# Fitting an antibody to a plasmid stabilization protein

A phenylalanine sits on a helix amid leucines and acidic side chains, marking the site studied here on a plasmid stabilization protein from Verrucomicrobiota. The binder is an antibody Fv.

Target sequence: MKSQPVEYLERIEDDLLQAFDFYDSWLADGAEKFTEKFDDAIRWIEWNPELYPKKYRFYRRVILQRSYYAVYYVIEERVTTVVAVLDMRQEPKRIRQMLEARRKLLRAKRNQKWRR

Starting design: VH: EVQLQESGPSLVKPSQTLSLTCSVTGDSVTNAYWSWIRKFPGNKLEYMGYINDRGNTYYHPSLKSRISITRDTSKNQYYLQLNSVTTEDTATYYCASFAGSVWGAGTTVTVSS VL: DIVLTQSPATLSVTPGDSVSLSCRASQSILVMLHWYQQKSHESPRLLIKYASRSVSGIPSRFSGSGSGTDFTLSINSVETEDFGMYFCQQVLRLPFTFGGGTKLEIK

In silico complex, binder last:
Amino acid sequence: MKSQPVEYLERIEDDLLQAFDFYDSWLADGAEKFTEKFDDAIRWIEWNPELYPKKYRFYRRVILQRSYYAVYYVIEERVTTVVAVLDMRQEPKRIRQMLEARRKLLRAKRNQKWRR
Amino acid sequence: EVQLQESGPSLVKPSQTLSLTCSVTGDSVTNAYWSWIRKFPGNKLEYMGYINDRGNTYYHPSLKSRISITRDTSKNQYYLQLNSVTTEDTATYYCASFAGSVWGAGTTVTVSS
Amino acid sequence: DIVLTQSPATLSVTPGDSVSLSCRASQSILVMLHWYQQKSHESPRLLIKYASRSVSGIPSRFSGSGSGTDFTLSINSVETEDFGMYFCQQVLRLPFTFGGGTKLEIK
């Protein structure tokens, strides 16, 4: 097991803002509670990217404690990339479709860099 | 409307413990995340840590060995303790809501012999 | 820790001028940035959250933009009450960190 830095697809900002808006509409200080859970999960992923299981193809998933949301990520050669932060109450098929759309963005990011 | 007010000593000697109280009105201390932030001479702000709605804490890594944030739900207050202070801890100390929408008035603490 | 660098350190203007204050992050923080104003002898006041979202009770002349590492606070037609310190804060990762501030002062 080898720690490595975490990066975020740009679409993650939309995912986070949606989650904040949901939690603020539902709970007092909802965005704050979500931020704490998210940071904790990212810290564990940084420490050991393989800590959480693959749930679909090469996408790994950490369920945020006492939350409807999960963080989806992939392990790359030198970084771990967060590709989605999604509400788990969605149908599994819709989640898989979202992950495949995010894969296209990840591949485009990798092709813009070198190819090894 | 939520209001926060700091109280405590304005002067603390080096090596002593700095203890501050934040009184919360307009909300329960158990309903939100509450933080301590300090502003050094020269306008540098530092996020010191927070206590969450369940009583668990987060501390800035550089302070972790000497900081404690606690609360008293019956008094609706939360507290800062900073051990082994030096002149480098001279600052204005603020209690604030986690999101930064509400701040106390601030209390200036000088660490000097 | 994510370092925020604000520029300029001091900005001298005449009331009525429009100004822009810069905040740059050492790594991407997406849009997870707040802006605060602090006038002399007052507590900080939240102006803008999440880079560009308005805060209730803040005059519309304040606006924010940016994403990733480069962020801007804009003040359209500065008023005399706007002079003071301005700080950015990243709120993506703990510990949250603040920029060094920009002092807005009368010319």
């Amino acid at each position: 097991m080898k720690s490595q830095p975490v990066e975020y697809l740009e679409r993650i900002e939309d995912d986070l803002l949606q989650a904040f808006d949901f939690y603020d509409s539902w709970l007092a200080d909802g965005a704050e509670k979500f931020t704490e859970k998210f940071d904790d999960a990212i810290r564990w992923i940084e420490w050991n990217p393989e800590l959480y299981p693959k749930k679909y193809r090469f996408y790994r998933r950490v369920i945020l404690q006492r939350s409807y949301y999960a963080v989806y990520y992939v392990i790359e050669e030198r970084v771990t990339t967060v590709v989605a932060v999604l509400d788990m109450r969605q149908e599994p098929k819709r989640i898989r479709q979202m992950l495949e759309a995010r894969r296209k963005l990840l591949r485009a990011k990798r092709n813009q860099k070198w190819r090894r | 409307e939520v209001q926060l007010q700091e109280s405590g000593p304005s002067l603390v000697k080096p090596s002593q413990t700095l203890s501050l109280t934040c009184s919360v009105t307009g909300d329960s201390v158990t309903n939100a995340y509450w933080s301590w932030i300090r502003k050094f001479p020269g306008n540098k702000l530092e996020y010191m840590g927070y206590i969450n709605d369940r009583g668990n804490t987060y501390y800035h890594p550089s302070l972790k060995s000497r900081i404690s944030i606690t609360r008293d739900t019956s008094k609706n207050q939360y507290y800062l303790q900073l051990n082994s202070v030096t002149t480098e801890d001279t600052a204005t100390y603020y209690c604030a809501s986690f999101a930064g929408s509400v701040w106390g008035a601030g209390t200036t603490v000088t660490v000097s012999s | 820790d994510i370092v925020l660098t604000q520029s300029p350190a001091t900005l001298s203007v005449t009331p009525g001028d429009s100004v822009s204050l810069s905040c740059r992050a050492s790594q991407s923080i997406l849009v997870m940035l707040h802006w605060y104003q602090q006038k002399s002898h007052e507590s900080p006041r939240l102006l803008i959250k999440y880079a560009s979202r308005s805060v209730s009770g803040i005059p519309s002349r304040f606006s924010g933009s940016g994403s990733g590492t480069d962020f801007t606070l804009s003040i359209n037609s500065v008023e005399t009450e706007d002079f003071g310190m301005y700080f950015c804060q990243q709120v993506l990762r703990l510990p949250f960190t603040f920029g060094g501030g920009t002092k807005l002062e009368i010319k």

All structures and outcomes here are computed, so every statement about binding is a prediction rather than a measurement. Numbering runs sequentially along each chain, not by an antibody scheme. Binder residues are marked heavy-chain or light-chain, and unmarked residues belong to the target. Each trial alters the template, the best design so far.

## Trial 1

Heavy-chain Ala99 in CDR-H3 rests against Glu32, while light-chain Arg93 in CDR-L3 touches Ile42 and forms salt bridges with Asp39 and Glu46. What follows from heavy-chain Ala99Ser with light-chain Arg93Gly?

Computed binding goes up, and both mutations enter the template. The serine still meets Glu32, while the glycine has no lasting contact. The pose shifts: heavy-chain Asp53 trades Lys33 for Arg66, and heavy-chain Tyr58 reaches Arg43. This reseating may outweigh the lost salt bridges.

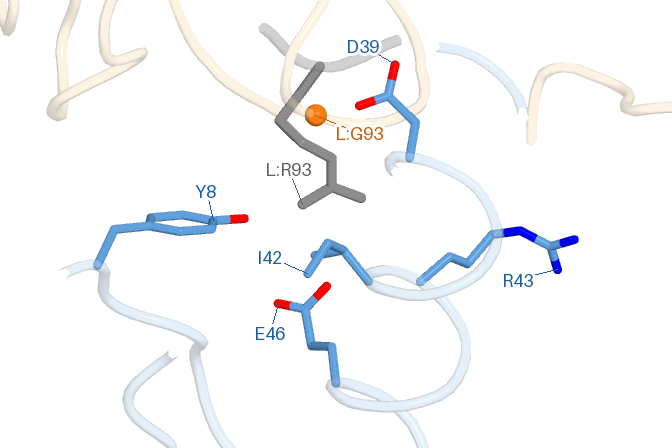
Light-chain Arg93Gly near Asp39, Ile42 and Glu46, with the old side chain gray, the new one orange and target residues blue. The close-ups each come from a single predicted structure, whose polar contacts are dashed; the text counts only contacts that most of the models share.

## Trial 2

Heavy-chain Asp53 in CDR-H2 now pairs with Arg66, and light-chain Leu92 in CDR-L3 lies against Tyr8 and Phe38. How do heavy-chain Asp53Gly and light-chain Leu92Arg fare?

The design is predicted to bind far worse. The arginine hydrogen-bonds to Tyr8 and pairs with Asp39 but leaves Phe38, and the glycine loses Arg66. The new polar contacts apparently cannot replace those surrendered.

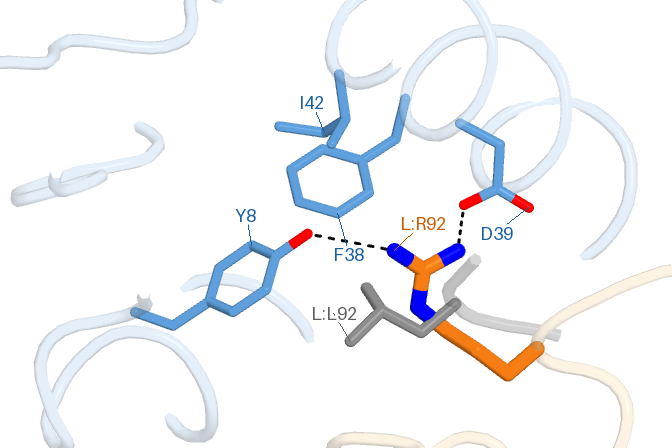
Light-chain Leu92Arg beside Tyr8, Phe38 and Asp39.

## Trial 3

Heavy-chain Arg54 in CDR-H2 touches Arg66 despite their like charges, and light-chain Val31 in CDR-L1 contacts Glu13. What do heavy-chain Arg54Lys and light-chain Val31Thr do?

They are predicted to weaken binding greatly. The lysine hydrogen-bonds to Gln65, and the threonine only grazes Glu13 and Leu17. The pose moves and heavy-chain Asp53 loses Arg66, suggesting that even conservative mutations can unsettle the fit.

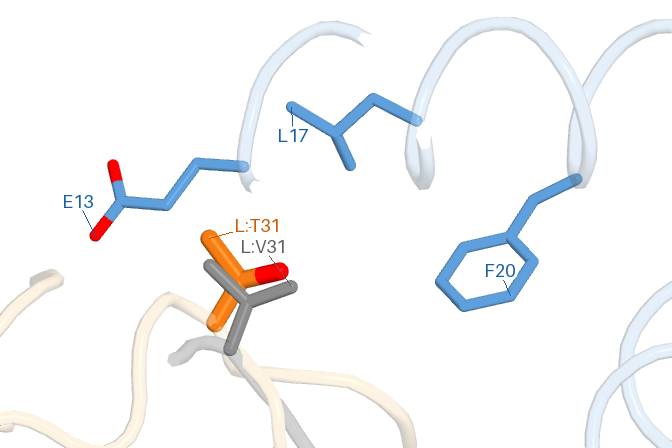
Light-chain Val31Thr with Glu13, Leu17 and Phe20.

## Trial 4

Heavy-chain Phe98 in CDR-H3 lies against Glu32 and Glu36. Light-chain Arg53 in CDR-L2 touches Phe20, hydrogen-bonds to the Leu17 backbone and pairs with Asp21 and Asp24. What happens with heavy-chain Phe98Leu and light-chain Arg53Ala?

Computed binding drops sharply. No reliable pose emerges, so new contacts are unknown. Removing an aromatic ring, a charge suited to the aspartates, or both could be responsible.

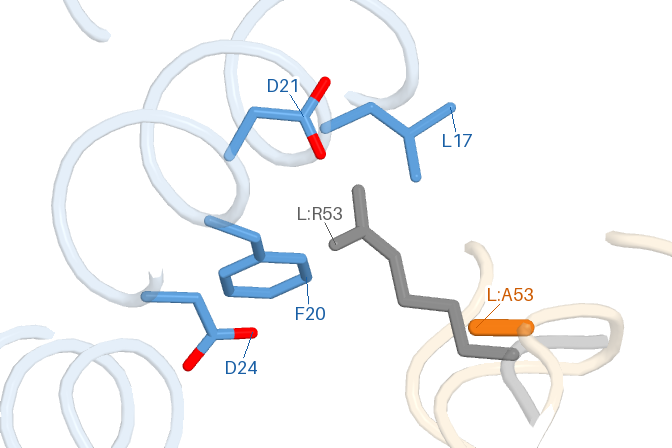
Light-chain Arg53Ala with Leu17, Phe20, Asp21 and Asp24.

## Trial 5

Heavy-chain Arg54 sits against Arg66, and light-chain Leu92 against Tyr8 and Phe38. How do two amides, heavy-chain Arg54Asn and light-chain Leu92Gln, compare?

The pair is predicted to impair binding severely. The asparagine finds no stable partner, and the glutamine hydrogen-bonds to Tyr8 without touching Phe38. Heavy-chain Asp53 also loses Arg66. Relieving charge repulsion seems insufficient to offset these losses.

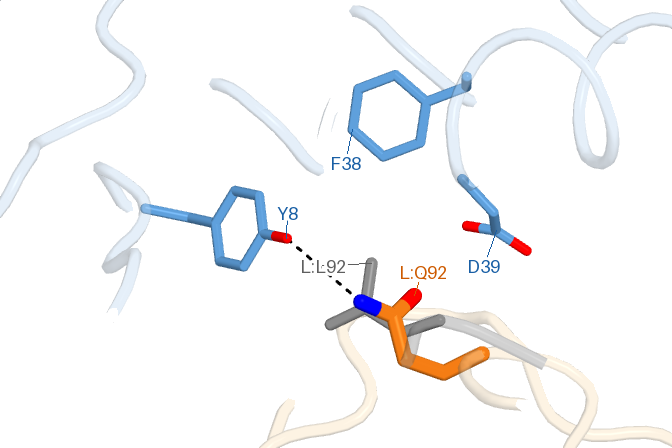
Light-chain Leu92Gln near Tyr8, Phe38 and Asp39.

## Trial 6

Heavy-chain Asn31 in CDR-H1 hydrogen-bonds through its backbone to Lys33. Light-chain Tyr50 in CDR-L2 nestles against Phe20, Ala31 and Glu32, hydrogen-bonding to the latter two backbones and to Thr35. What comes of heavy-chain Asn31Asp with light-chain Tyr50Lys?

Computed binding goes down. The aspartate keeps the backbone bond. The lysine retains Phe20 and Thr35 and pairs with Glu32, but probably fills the space less well than a ring whose hydroxyl reaches the backbone.

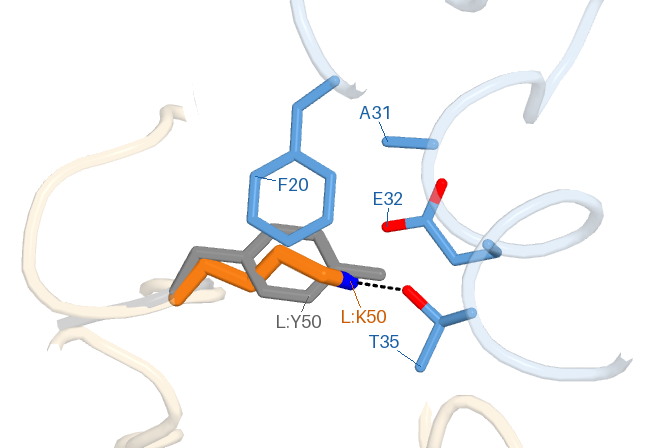
Light-chain Tyr50Lys among Phe20, Ala31, Glu32 and Thr35.

## Trial 7

Light-chain Arg53 engages Leu17, Phe20, Asp21 and Asp24, while light-chain Leu92 meets Tyr8 and Phe38. What is the effect of light-chain Arg53Ser and Leu92Phe?

This variant is predicted to bind much worse, and its placement is too uncertain to read contacts. Serine cannot form the arginine's salt bridges, and phenylalanine might crowd the target's rings.

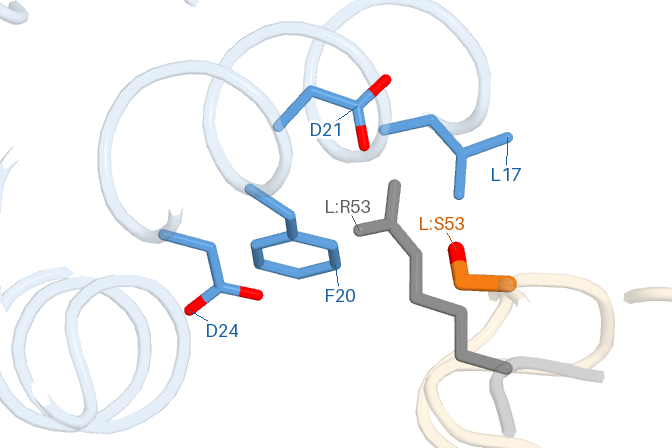
Light-chain Arg53Ser with Phe20, Asp21 and Asp24.

## Trial 8

Heavy-chain Asn52 in CDR-H2 only brushes Glu36, and light-chain Met32 in CDR-L1 lies among Leu16, Phe20 and Thr35. Where do heavy-chain Asn52Lys and light-chain Met32His lead?

Computed binding falls steeply. The lysine pairs with Glu36, and the histidine keeps Phe20 and hydrogen-bonds to Thr35 but leaves Leu16. Heavy-chain contacts with Lys33, Arg43 and Arg66 are lost elsewhere, perhaps the price of accommodating the new bonds.

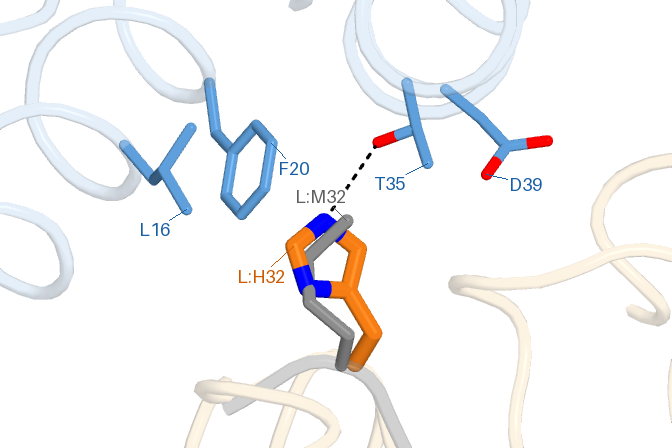
Light-chain Met32His beside Leu16, Phe20 and Thr35.

## Trial 9

Heavy-chain Ser101 in CDR-H3 has no regular target partner, and light-chain Leu30 in CDR-L1 touches Tyr8, Ile12 and Glu13. How do heavy-chain Ser101Lys and light-chain Leu30Ile fare?

They are predicted to strengthen binding, and both join the template. The lysine forms a salt bridge with Asp29, while the isoleucine exchanges Ile12 for Leu16. Light-chain Met32 loses Leu16 and light-chain Arg53 loses Asp24. Adding a complementary charge while preserving hydrophobic contact plausibly helps, though neither mutation is tested alone.

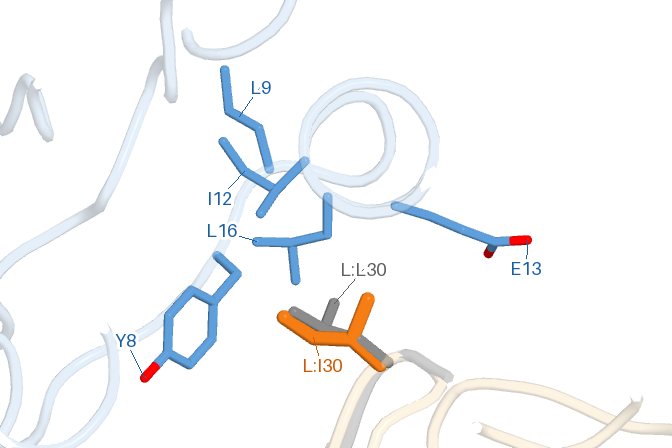
Light-chain Leu30Ile with Tyr8, Ile12, Glu13 and Leu16.

## Trial 10

Heavy-chain Tyr33 in CDR-H1 leans on Lys33 and Glu36, and heavy-chain Phe98 on Glu32 and Glu36. What follows from heavy-chain Tyr33Ala and Phe98Gly?

Predicted binding is far weaker. The alanine scarcely reaches Glu36, the glycine holds nothing, and heavy-chain Tyr50 also loses Glu36. The rings likely provide broad surfaces against which the target's long charged side chains can lie.

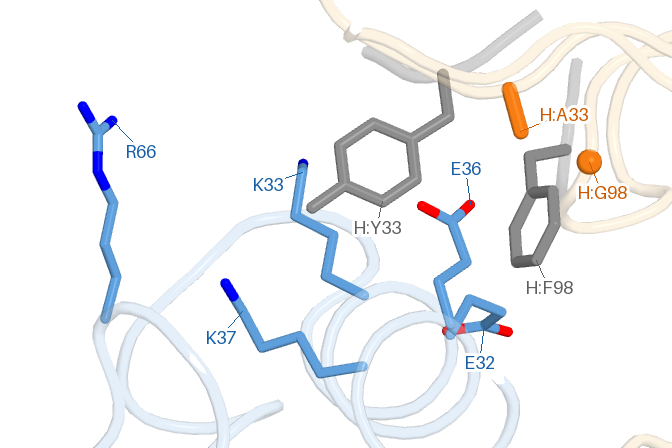
Heavy-chain Tyr33Ala and Phe98Gly near Glu32, Lys33 and Glu36.

## Trial 11

Light-chain Ile30 contacts Tyr8, Glu13 and Leu16, and light-chain Leu94 in CDR-L3 contacts Asp39 and Arg43. What do light-chain Ile30Leu and Leu94His do?

Computed binding stays about level, and the template is retained. The leucine returns from Leu16 to Ile12, while the histidine keeps both neighbors and adds a hydrogen bond to Asp39. Both positions may tolerate these alternatives, or their effects may cancel.

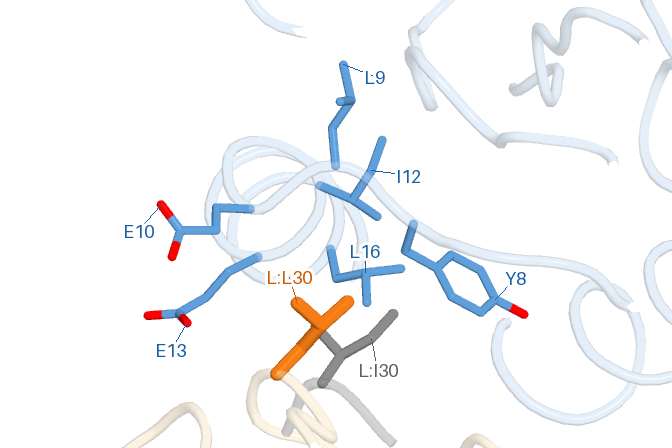
Light-chain Ile30Leu beside Tyr8, Ile12, Glu13 and Leu16.

## Trial 12

Heavy-chain Tyr58 in CDR-H2 rests on Arg43, and light-chain Val31 on Glu13. What happens with heavy-chain Tyr58Glu and light-chain Val31Tyr?

The design is predicted to bind far worse, without settling into a trustworthy pose. Glutamate could complement Arg43 but sacrifices the ring, and tyrosine may be too bulky for the valine's place. No contacts are available to check either idea.

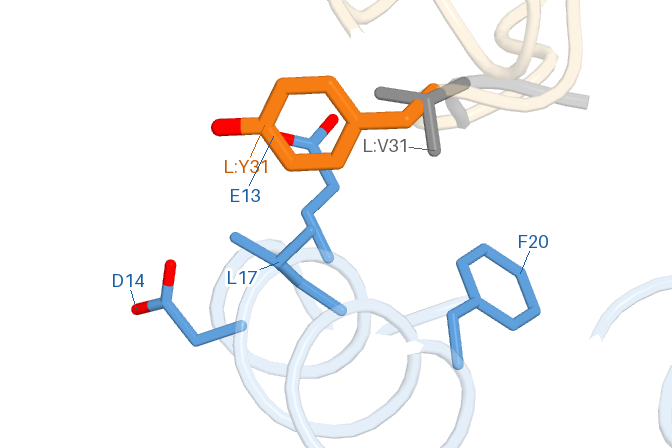
Light-chain Val31Tyr with Glu13, Asp14, Leu17 and Phe20.

## Trial 13

Heavy-chain Tyr33 touches Lys33 and Glu36, while light-chain Tyr50 engages Phe20, Ala31, Glu32 and Thr35. How do heavy-chain Tyr33Leu and light-chain Tyr50Pro compare?

Together they are predicted to impair binding. The leucine keeps only Glu36 and the proline only Phe20, and light-chain Lys49 in the framework loses its salt bridge to Glu32. Shorter nonpolar side chains apparently cannot supply the tyrosines' reach and hydrogen bonding.

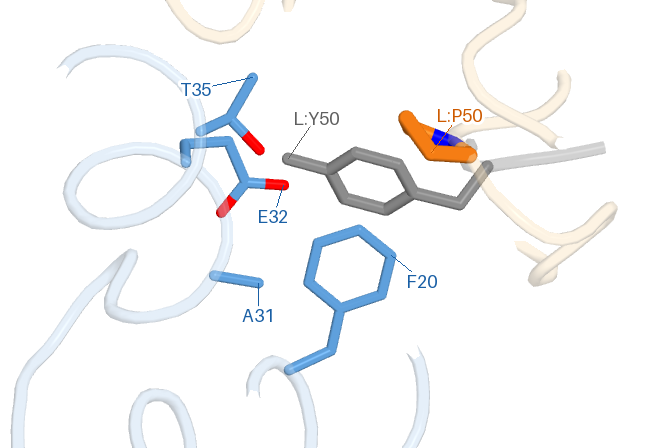
Light-chain Tyr50Pro near Phe20, Ala31, Glu32 and Thr35.

## Trial 14

Light-chain Met32 meets Phe20 and Thr35, and light-chain Leu92 meets Tyr8 and Phe38. What comes of light-chain Met32Phe with Leu92Met?

Computed binding goes down sharply. The phenylalanine adds Leu16 and Phe38, while the new methionine holds only Tyr8. Heavy-chain Asp53 and Arg54 both lose Arg66, so repacking the light chain may disturb the heavy chain's fit.

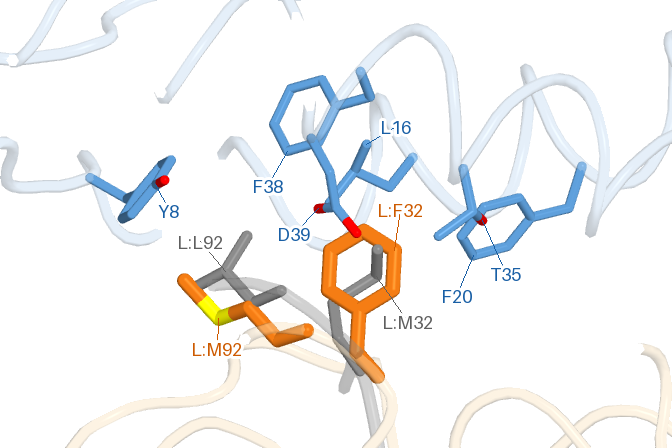
Light-chain Met32Phe and Leu92Met among Tyr8, Leu16, Phe20 and Phe38.

## Trial 15

Light-chain Val31 touches Glu13, and light-chain Arg53 engages Leu17, Phe20 and Asp21. Where do light-chain Val31Ile and Arg53Glu lead?

They are predicted to weaken binding greatly. The isoleucine adds contact with Leu17 and Phe20, but the glutamate loses the arginine's partners and sits near Asp24. Placing a negative charge against this acidic patch is a likely cause.

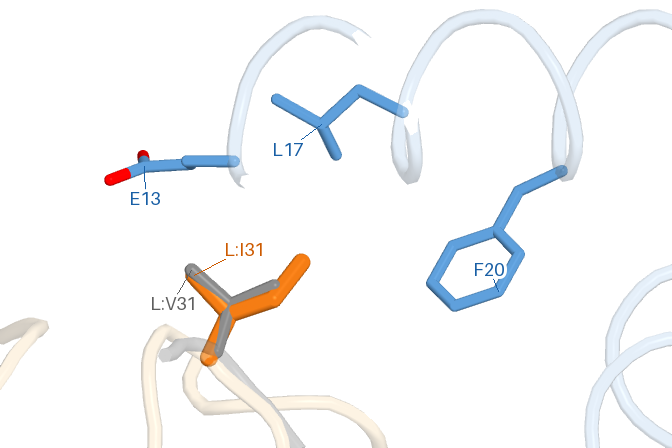
Light-chain Val31Ile beside Glu13, Leu17 and Phe20.

## Trial 16

Heavy-chain Tyr33 lies against Lys33 and Glu36, and light-chain Tyr50 spans Phe20, Ala31, Glu32 and Thr35. What is the effect of heavy-chain Tyr33Trp and light-chain Tyr50Gly?

Much worse binding is predicted, and the modelled complex has no dependable arrangement. Glycine removes a well-connected ring and tryptophan may not fit, but their contributions cannot be separated.

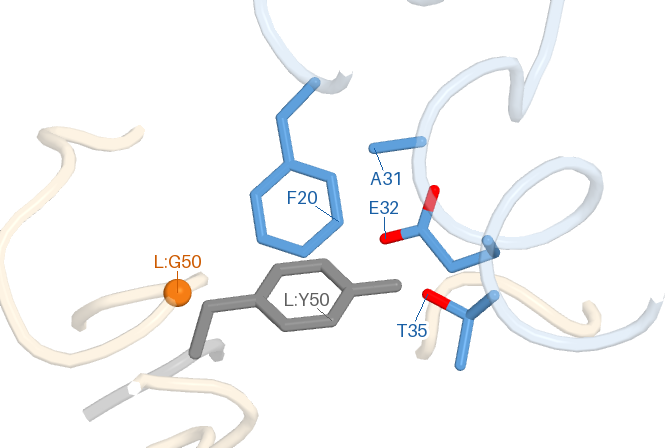
Light-chain Tyr50Gly with Phe20, Ala31, Glu32 and Thr35.

## Trial 17

Light-chain Met32 rests on Phe20 and Thr35, and light-chain Leu92 on Tyr8 and Phe38. How do light-chain Met32Leu and Leu92Lys fare?

Computed binding falls a long way. The new leucine keeps the methionine's partners, while the lysine hydrogen-bonds to Tyr8 and leaves Phe38. The heavy chain also releases Arg66. Either loss could contribute.

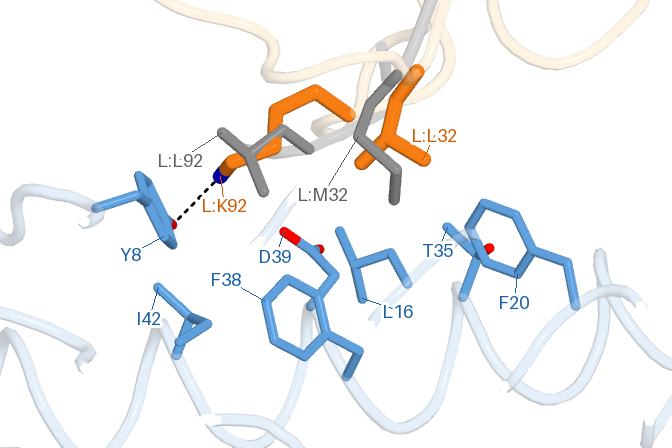
Light-chain Met32Leu and Leu92Lys near Tyr8, Phe20, Thr35 and Phe38.

## What the target wants

The best design comes from trial 9 and is predicted to bind far better than the start, with a confidently modelled interface. It carries heavy-chain Ala99Ser and Ser101Lys with light-chain Leu30Ile and Arg93Gly.

Final design: VH: EVQLQESGPSLVKPSQTLSLTCSVTGDSVTNAYWSWIRKFPGNKLEYMGYINDRGNTYYHPSLKSRISITRDTSKNQYYLQLNSVTTEDTATYYCASFSGKVWGAGTTVTVSS VL: DIVLTQSPATLSVTPGDSVSLSCRASQSIIVMLHWYQQKSHESPRLLIKYASRSVSGIPSRFSGSGSGTDFTLSINSVETEDFGMYFCQQVLGLPFTFGGGTKLEIK

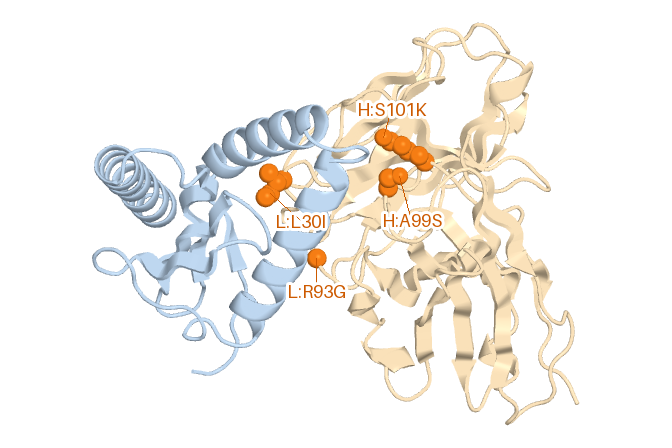
The final complex, with the target pale blue, the binder pale orange and side chains that differ from the start as orange spheres.

Because mutations come in pairs, preferences at single positions are inferences. On the light chain, the predictions favor tyrosine at 50 between Phe20 and the backbone around Ala31, arginine at 53 facing Asp21, methionine at 32 and compact valine at 31. Light-chain position 30 seems to accept isoleucine or leucine. Light-chain 92 favors leucine, since every replacement with a readable pose loses Phe38.

On the heavy chain, they favor the existing rings at 33 and 98 around Glu36, tyrosine at 58 against Arg43, and lysine at 101 near Asp29. Heavy-chain Asp53 and Arg54 hold Arg66, and loss of that salt bridge accompanies many large declines in computed binding.

The predictions disfavor stripping away these rings, placing negative charge near Asp21 and Asp24, and gaining a polar bond at the expense of established packing.